Engineer: The target is a CBM20 domain-containing protein from Opitutae, possibly just one domain of it: MPAVKSTAPRPVLTEITAAVDVGFGNTLYLRGEGPGLSWEKGIPLACVSSERWLVTVGETNKPVVCKFLINDLTWSTGEDYVVAPGSSVVLSPTF

The starting antibody Fv is: VH: QVQLQQSGAELVKPGASVKLSCKASGYTFTSPYVNWVRQRPEQGLEWIGWIDTNNGKTQYNEKFKGKATLTTDTSSSTAYMQLSRLTSEDSAVYFCARPDPGGRLQYWGQGTLVTVSA VL: DIVMTQSPATLSVTPGDRVSLSCRASQSVELKLHWYQQKSHESPRLLIKYASLSMSGIPSRFSGSGSGSDFTLSINSVEPEDVGVYYCQNVNSKNKTFGAGTKLELK

How does it sit?

Analyst: All structures and binding outcomes here come from computation, not experiment. Numbering runs sequentially along each chain. Light-chain L31, K32, Y50 and L53 cover a largely hydrophobic target patch of K62, P63, V65, V82 and A84, and Y50 also hydrogen-bonds to target D80. Light-chain K49 and K96 and heavy-chain R104 form salt bridges with target E33, E79 and E40, respectively. Heavy-chain Y33 hydrogen-bonds to the backbone of target G78.

Engineer: What does heavy-chain S to D at position 31 do? This CDR-H1 serine has no steady target contact.

Analyst: It is favored by the calculation and becomes the incumbent. The contacts don't explain why: the aspartate lies near the like-charged target D80, and heavy-chain Y33 loses its backbone hydrogen bond.

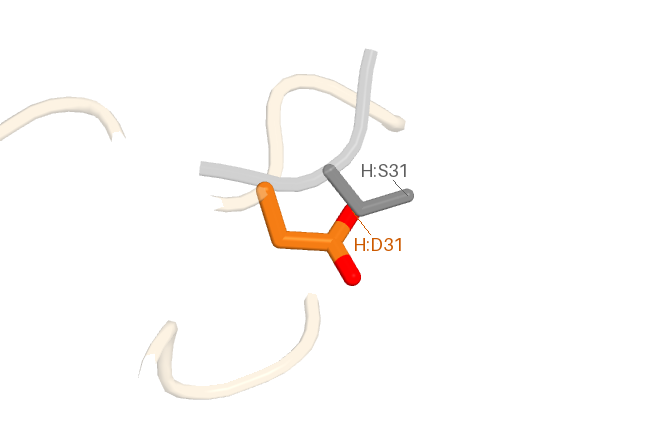
Heavy-chain S to D at position 31, old side chain gray and new orange, with no target residue (blue in these close-ups) near enough to draw. The close-ups each come from a single predicted structure, whose polar contacts are dashed; a bond that most other predictions lack is treated as absent in the text.

Engineer: And light-chain S to Y at position 52, in CDR-L2, where the serine grazes target K62 and P63?

Analyst: The predicted effect is negative. The tyrosine rests against P63, so added contact alone apparently isn't enough here.

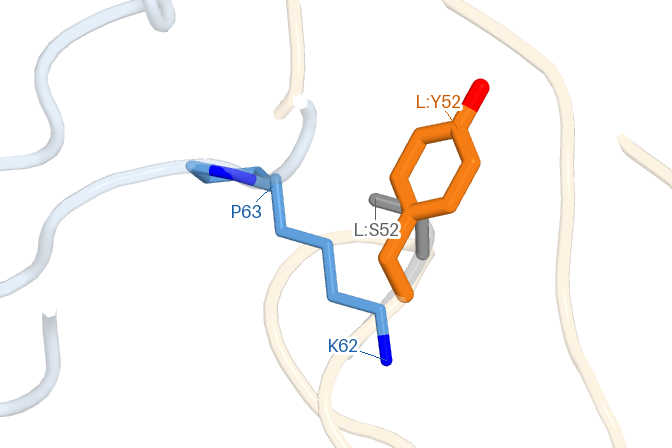
Light-chain S to Y at position 52, with target K62 and P63.

Engineer: Take heavy-chain Y to S at position 33 with light-chain L to I at position 31. The tyrosine now only brushes target G78 and E79; the leucine lies against P63, V82 and A84.

Analyst: That design is far inferior by the score. The serine makes no steady contact, the isoleucine misses A84, and light-chain Y50 loses its bond to target D80. Either the lost ring or the altered branching could be responsible.

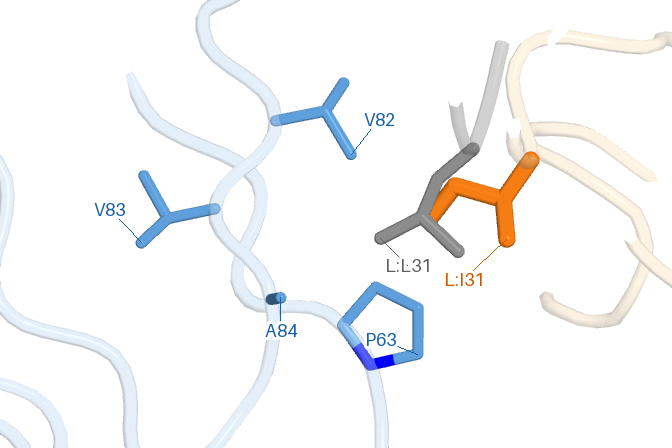
Light-chain L to I at position 31, with target P63, V82 and A84.

Engineer: What about light-chain S to G at position 52, removing the side chain beside target K62 and P63?

Analyst: The calculation disfavors it. Glycine keeps only a faint touch on K62. With both larger and smaller residues losing, serine may simply fit this edge well.

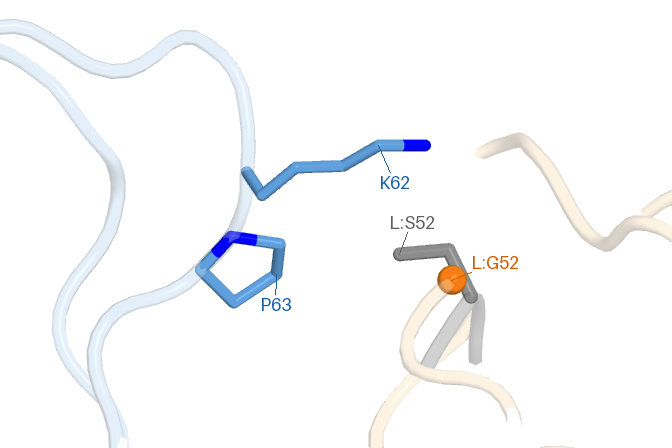
Light-chain S to G at position 52, with target K62 and P63.

Engineer: Light-chain Y50 sits against target V65 and V82 and hydrogen-bonds to D80. How does Y to L at position 50 fare?

Analyst: The predicted effect is strongly negative, and the antibody has no reliable placement. Leucine is hydrophobic but lacks the flat ring and hydroxyl, which probably suit valines next to an aspartate.

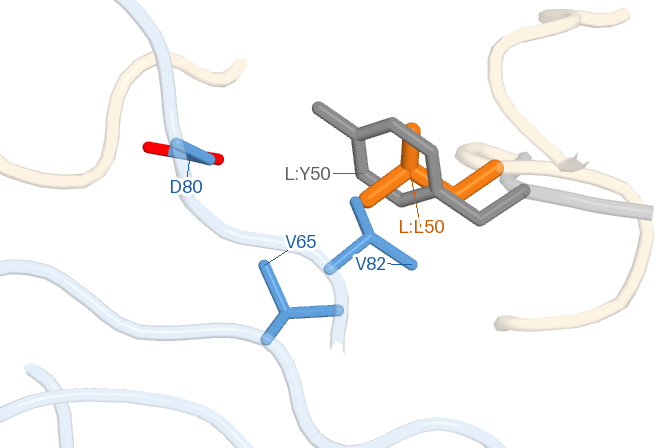
Light-chain Y to L at position 50, with target V65, D80 and V82.

Engineer: In CDR-H3, heavy-chain G102 makes a backbone hydrogen bond with target W39. What of G to E at position 102?

Analyst: The score is essentially unchanged, and the incumbent stays. The bond survives, plausibly because it needs no side chain, while the glutamate lands near the like-charged target E40.

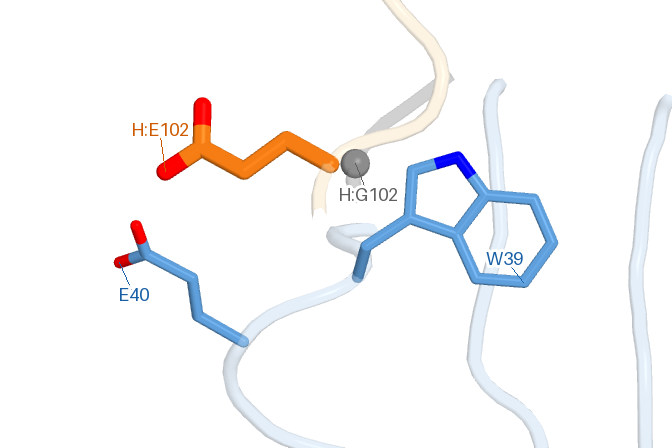
Heavy-chain G to E at position 102, with target W39 and E40.

Engineer: And light-chain Y to K at position 50, replacing the ring that meets target V65, V82 and D80?

Analyst: It is heavily disfavored by the calculation, with no dependable binding arrangement. Lysine could in principle pair with D80, but charge seems no substitute for a ring over the valines.

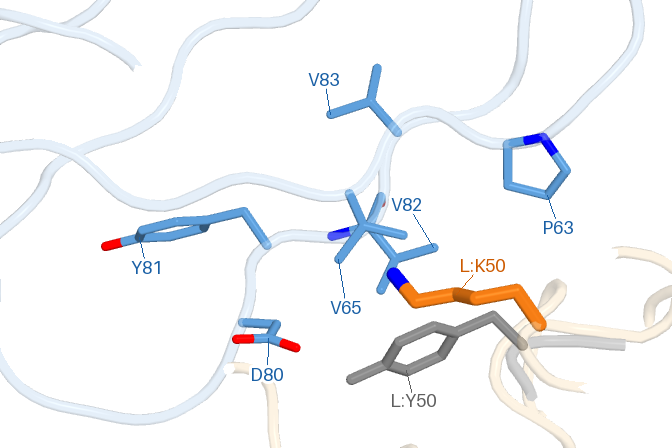
Light-chain Y to K at position 50, laid onto the earlier design's pose, with target V65, D80 and V82.

Engineer: Suppose heavy-chain G to L at position 102 accompanies light-chain Y to S at position 50. Those are the residues bonded to target W39 and D80, respectively.

Analyst: By the score, that is far inferior, and the pose is uncertain. Losing the tyrosine is the likely cause, given the other replacements there, though the leucine's share is unknown.

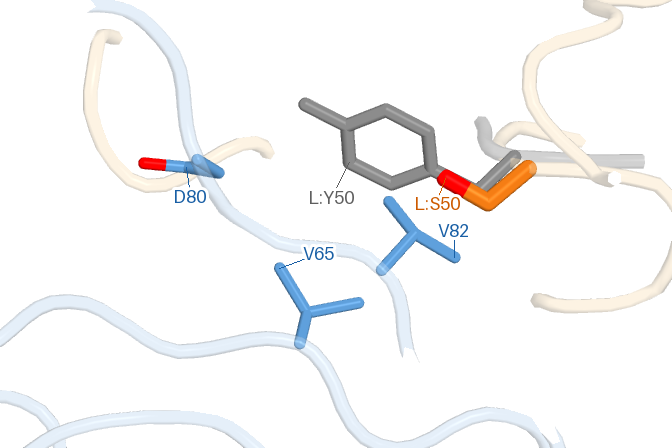
Light-chain Y to S at position 50, with target V65, D80 and V82.

Engineer: Consider heavy-chain P to R at position 101 with light-chain K to H at position 32. The proline skims target W39, and the lysine leans on V82.

Analyst: The pair has a negative predicted effect. Arginine lies against target W39 and W75, and histidine still meets V82, but the hydrogen bonds from heavy-chain G102 and light-chain Y50 disappear. Those losses may outweigh the new packing.

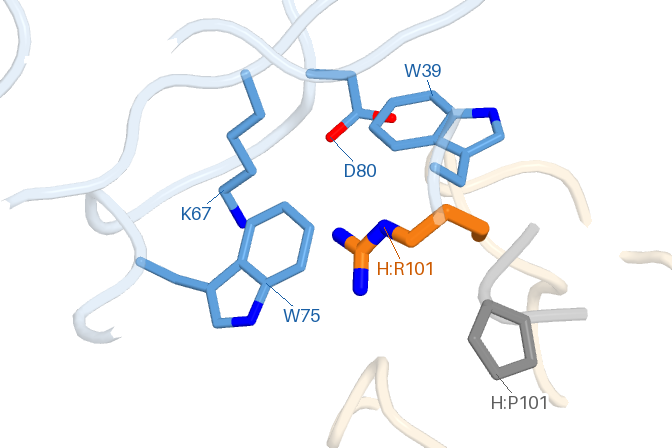
Heavy-chain P to R at position 101, with target W39, K67, W75 and D80.

Engineer: What about heavy-chain G to D at position 103 plus light-chain L to A at position 31? The glycine grazes target E33 and W39; the leucine covers P63, V82 and A84.

Analyst: The calculation strongly disfavors this design. Alanine hardly reaches P63, light-chain L53 loses its packing there too, and the aspartate only brushes W39. Uncovering the hydrophobic patch probably hurts, though an added acid near this acidic surface may contribute.

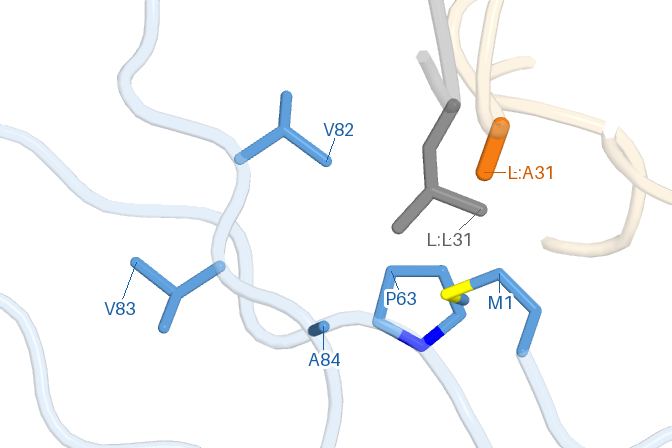
Light-chain L to A at position 31, with target P63, V82 and A84.

Engineer: Light-chain L53 rests on target K62 and P63. What does L to Q at position 53 do?

Analyst: It is much inferior by the score, and no trustworthy pose emerges. A polar amide presumably makes a poor partner for the proline ring and the lysine's hydrocarbon stem.

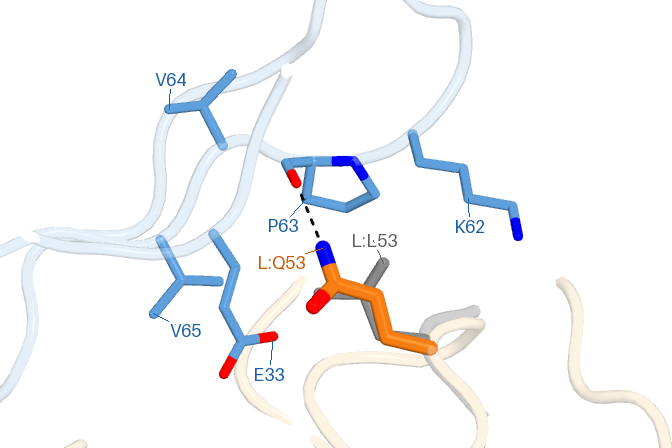
Light-chain L to Q at position 53, with target K62, P63 and V65.

Engineer: Now two heavy-chain mutations: F to S at position 29 and P to F at position 101. The phenylalanine has no steady target contact, and the proline just touches target W39.

Analyst: The predicted effect is positive, making this the incumbent. Heavy-chain F101 nestles against target W39, K67 and W75, while S29 makes no steady contact. Aromatic packing against the tryptophans is a plausible reason, but neither mutation appears alone.

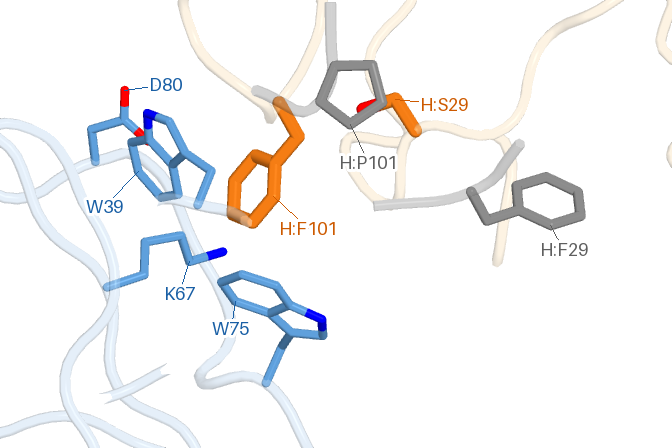
Heavy-chain P to F at position 101 and F to S at position 29, with target W39, K67 and W75.

Engineer: How about heavy-chain Y to H at position 33 with light-chain L to T at position 53? The tyrosine brushes target G78 and E79; the leucine covers K62 and P63.

Analyst: That is sharply disfavored by the calculation. Histidine keeps the light contacts, but threonine leaves K62 and P63 and merely grazes target E33. As with glutamine, losing the leucine's hydrophobic cover is the likelier problem.

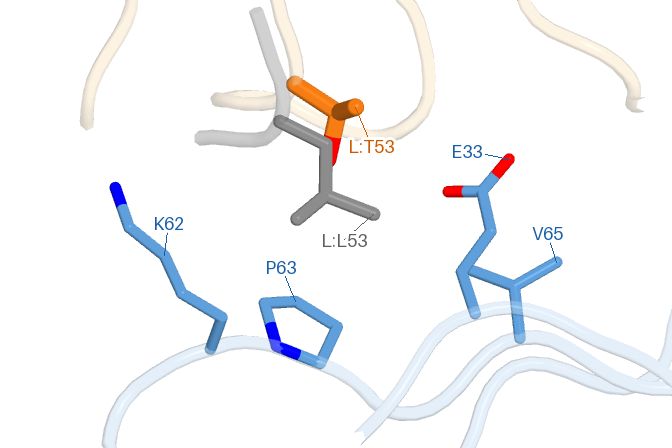
Light-chain L to T at position 53, with target E33, K62 and P63.

Engineer: In CDR-L3, light-chain V91 has only a glancing contact with target E79. And V to L at position 91?

Analyst: The score rates it inferior. Leucine makes the same slight contact, so the interface offers no clear explanation.

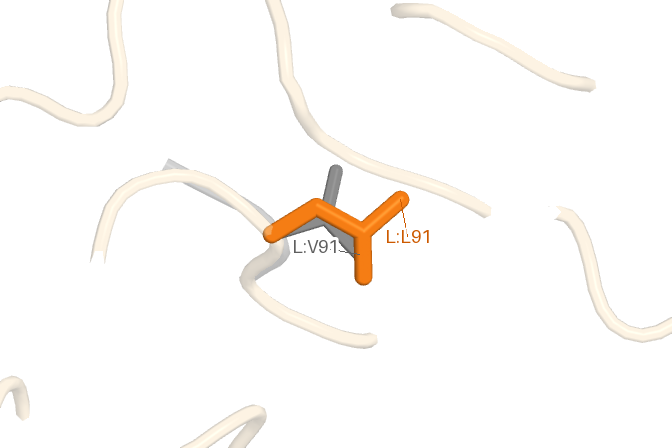
Light-chain V to L at position 91, with no target residue near enough to draw.

Engineer: Take heavy-chain F to H at position 101 and G to S at position 103. The phenylalanine meets target W39, K67 and W75; the glycine now has no steady contact.

Analyst: The calculation favors the pair, which becomes the incumbent. Histidine keeps W39 and hydrogen-bonds to target D80, while the serine has no steady partner. Heavy-chain Y33 regains its bond to target G78 and settles against E79, and heavy-chain R104 meets target E33, though light-chain Y50 no longer packs against D80. A polar ring may suit a site flanked by tryptophan and aspartate, but the serine could also be reshaping the loop.

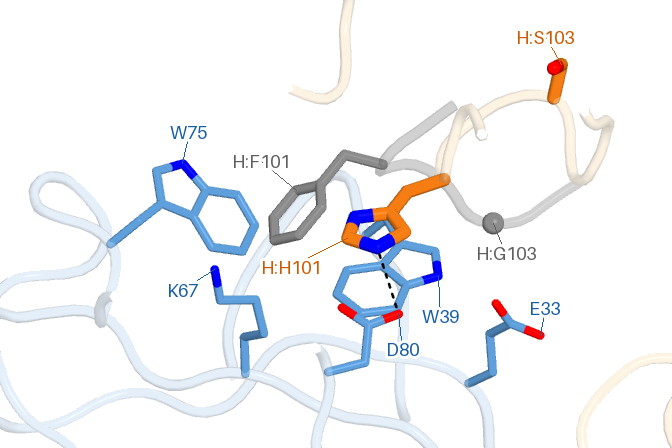
Heavy-chain F to H at position 101 and G to S at position 103, with target E33, W39 and D80.

Engineer: What of light-chain L to G at position 53 with V to P at position 91? The leucine lies on target K62 and P63, and the valine skims E79.

Analyst: The predicted effect is severely negative, leaving the placement unresolved. Glycine removes the hydrophobic cover, and proline may distort CDR-L3; their effects can't be separated.

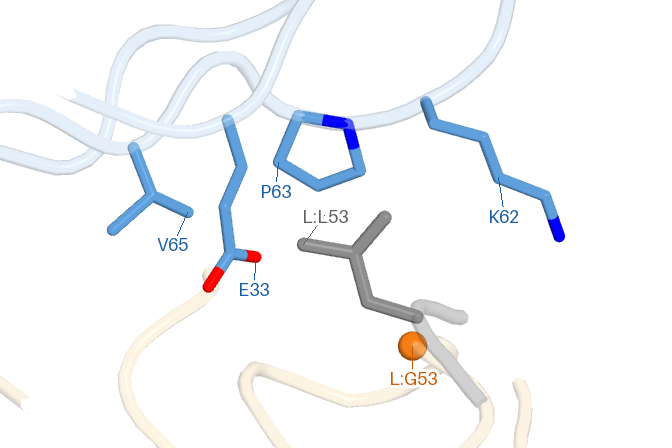
Light-chain L to G at position 53, with target K62, P63 and V65.

Engineer: And heavy-chain H to F at position 101 with light-chain S to T at position 52? The histidine contacts target W39 and bonds to D80; the serine grazes K62 and P63.

Analyst: This design is inferior by the score. Phenylalanine lies against target W39 and W75 but cannot bond to D80, and heavy-chain Y33 loses its bond to target G78. Threonine keeps the serine's faint contacts. That points toward histidine mattering, though other changes at light-chain position 52 also lose.

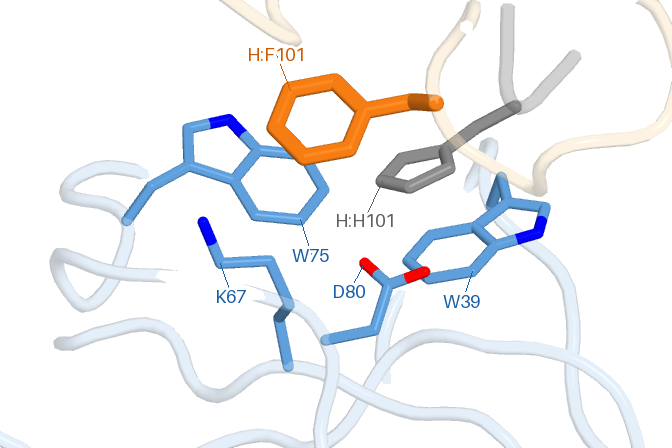
Heavy-chain H to F at position 101, with target W39, W75 and D80.

Engineer: Which design is best overall?

Analyst: The incumbent, with heavy-chain S29, D31, H101 and S103 and an unchanged light chain. It is far superior to the start by the score, and its predicted interface is confident.

Its sequence is: VH: QVQLQQSGAELVKPGASVKLSCKASGYTSTDPYVNWVRQRPEQGLEWIGWIDTNNGKTQYNEKFKGKATLTTDTSSSTAYMQLSRLTSEDSAVYFCARPDHGSRLQYWGQGTLVTVSA VL: DIVMTQSPATLSVTPGDRVSLSCRASQSVELKLHWYQQKSHESPRLLIKYASLSMSGIPSRFSGSGSGSDFTLSINSVEPEDVGVYYCQNVNSKNKTFGAGTKLELK

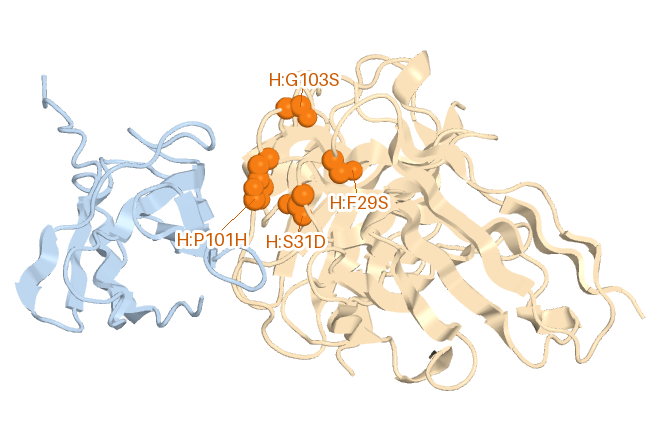
The whole final complex, target pale blue and binder pale orange, with side chains that differ from the start as orange spheres.

Engineer: What does this target want from a binder?

Analyst: The predictions favor light-chain tyrosine at position 50 over target V65 and V82, with leucines at 31 and 53 covering the patch around P63. Light-chain K32 adds packing against V82, while K49 and K96 pair with target E33 and E79. On the heavy-chain side, they favor histidine at 101, joining target W39 and D80, and tyrosine at 33, bonding to the backbone of target G78 and E79, with R104 against target E33. Support for these heavy-chain choices comes from paired mutations and modelled contacts.

The predictions argue against replacing light-chain Y50, making the two leucines smaller or polar, or altering light-chain S52 or V91. They also give no reason to add bulk merely to gain contact.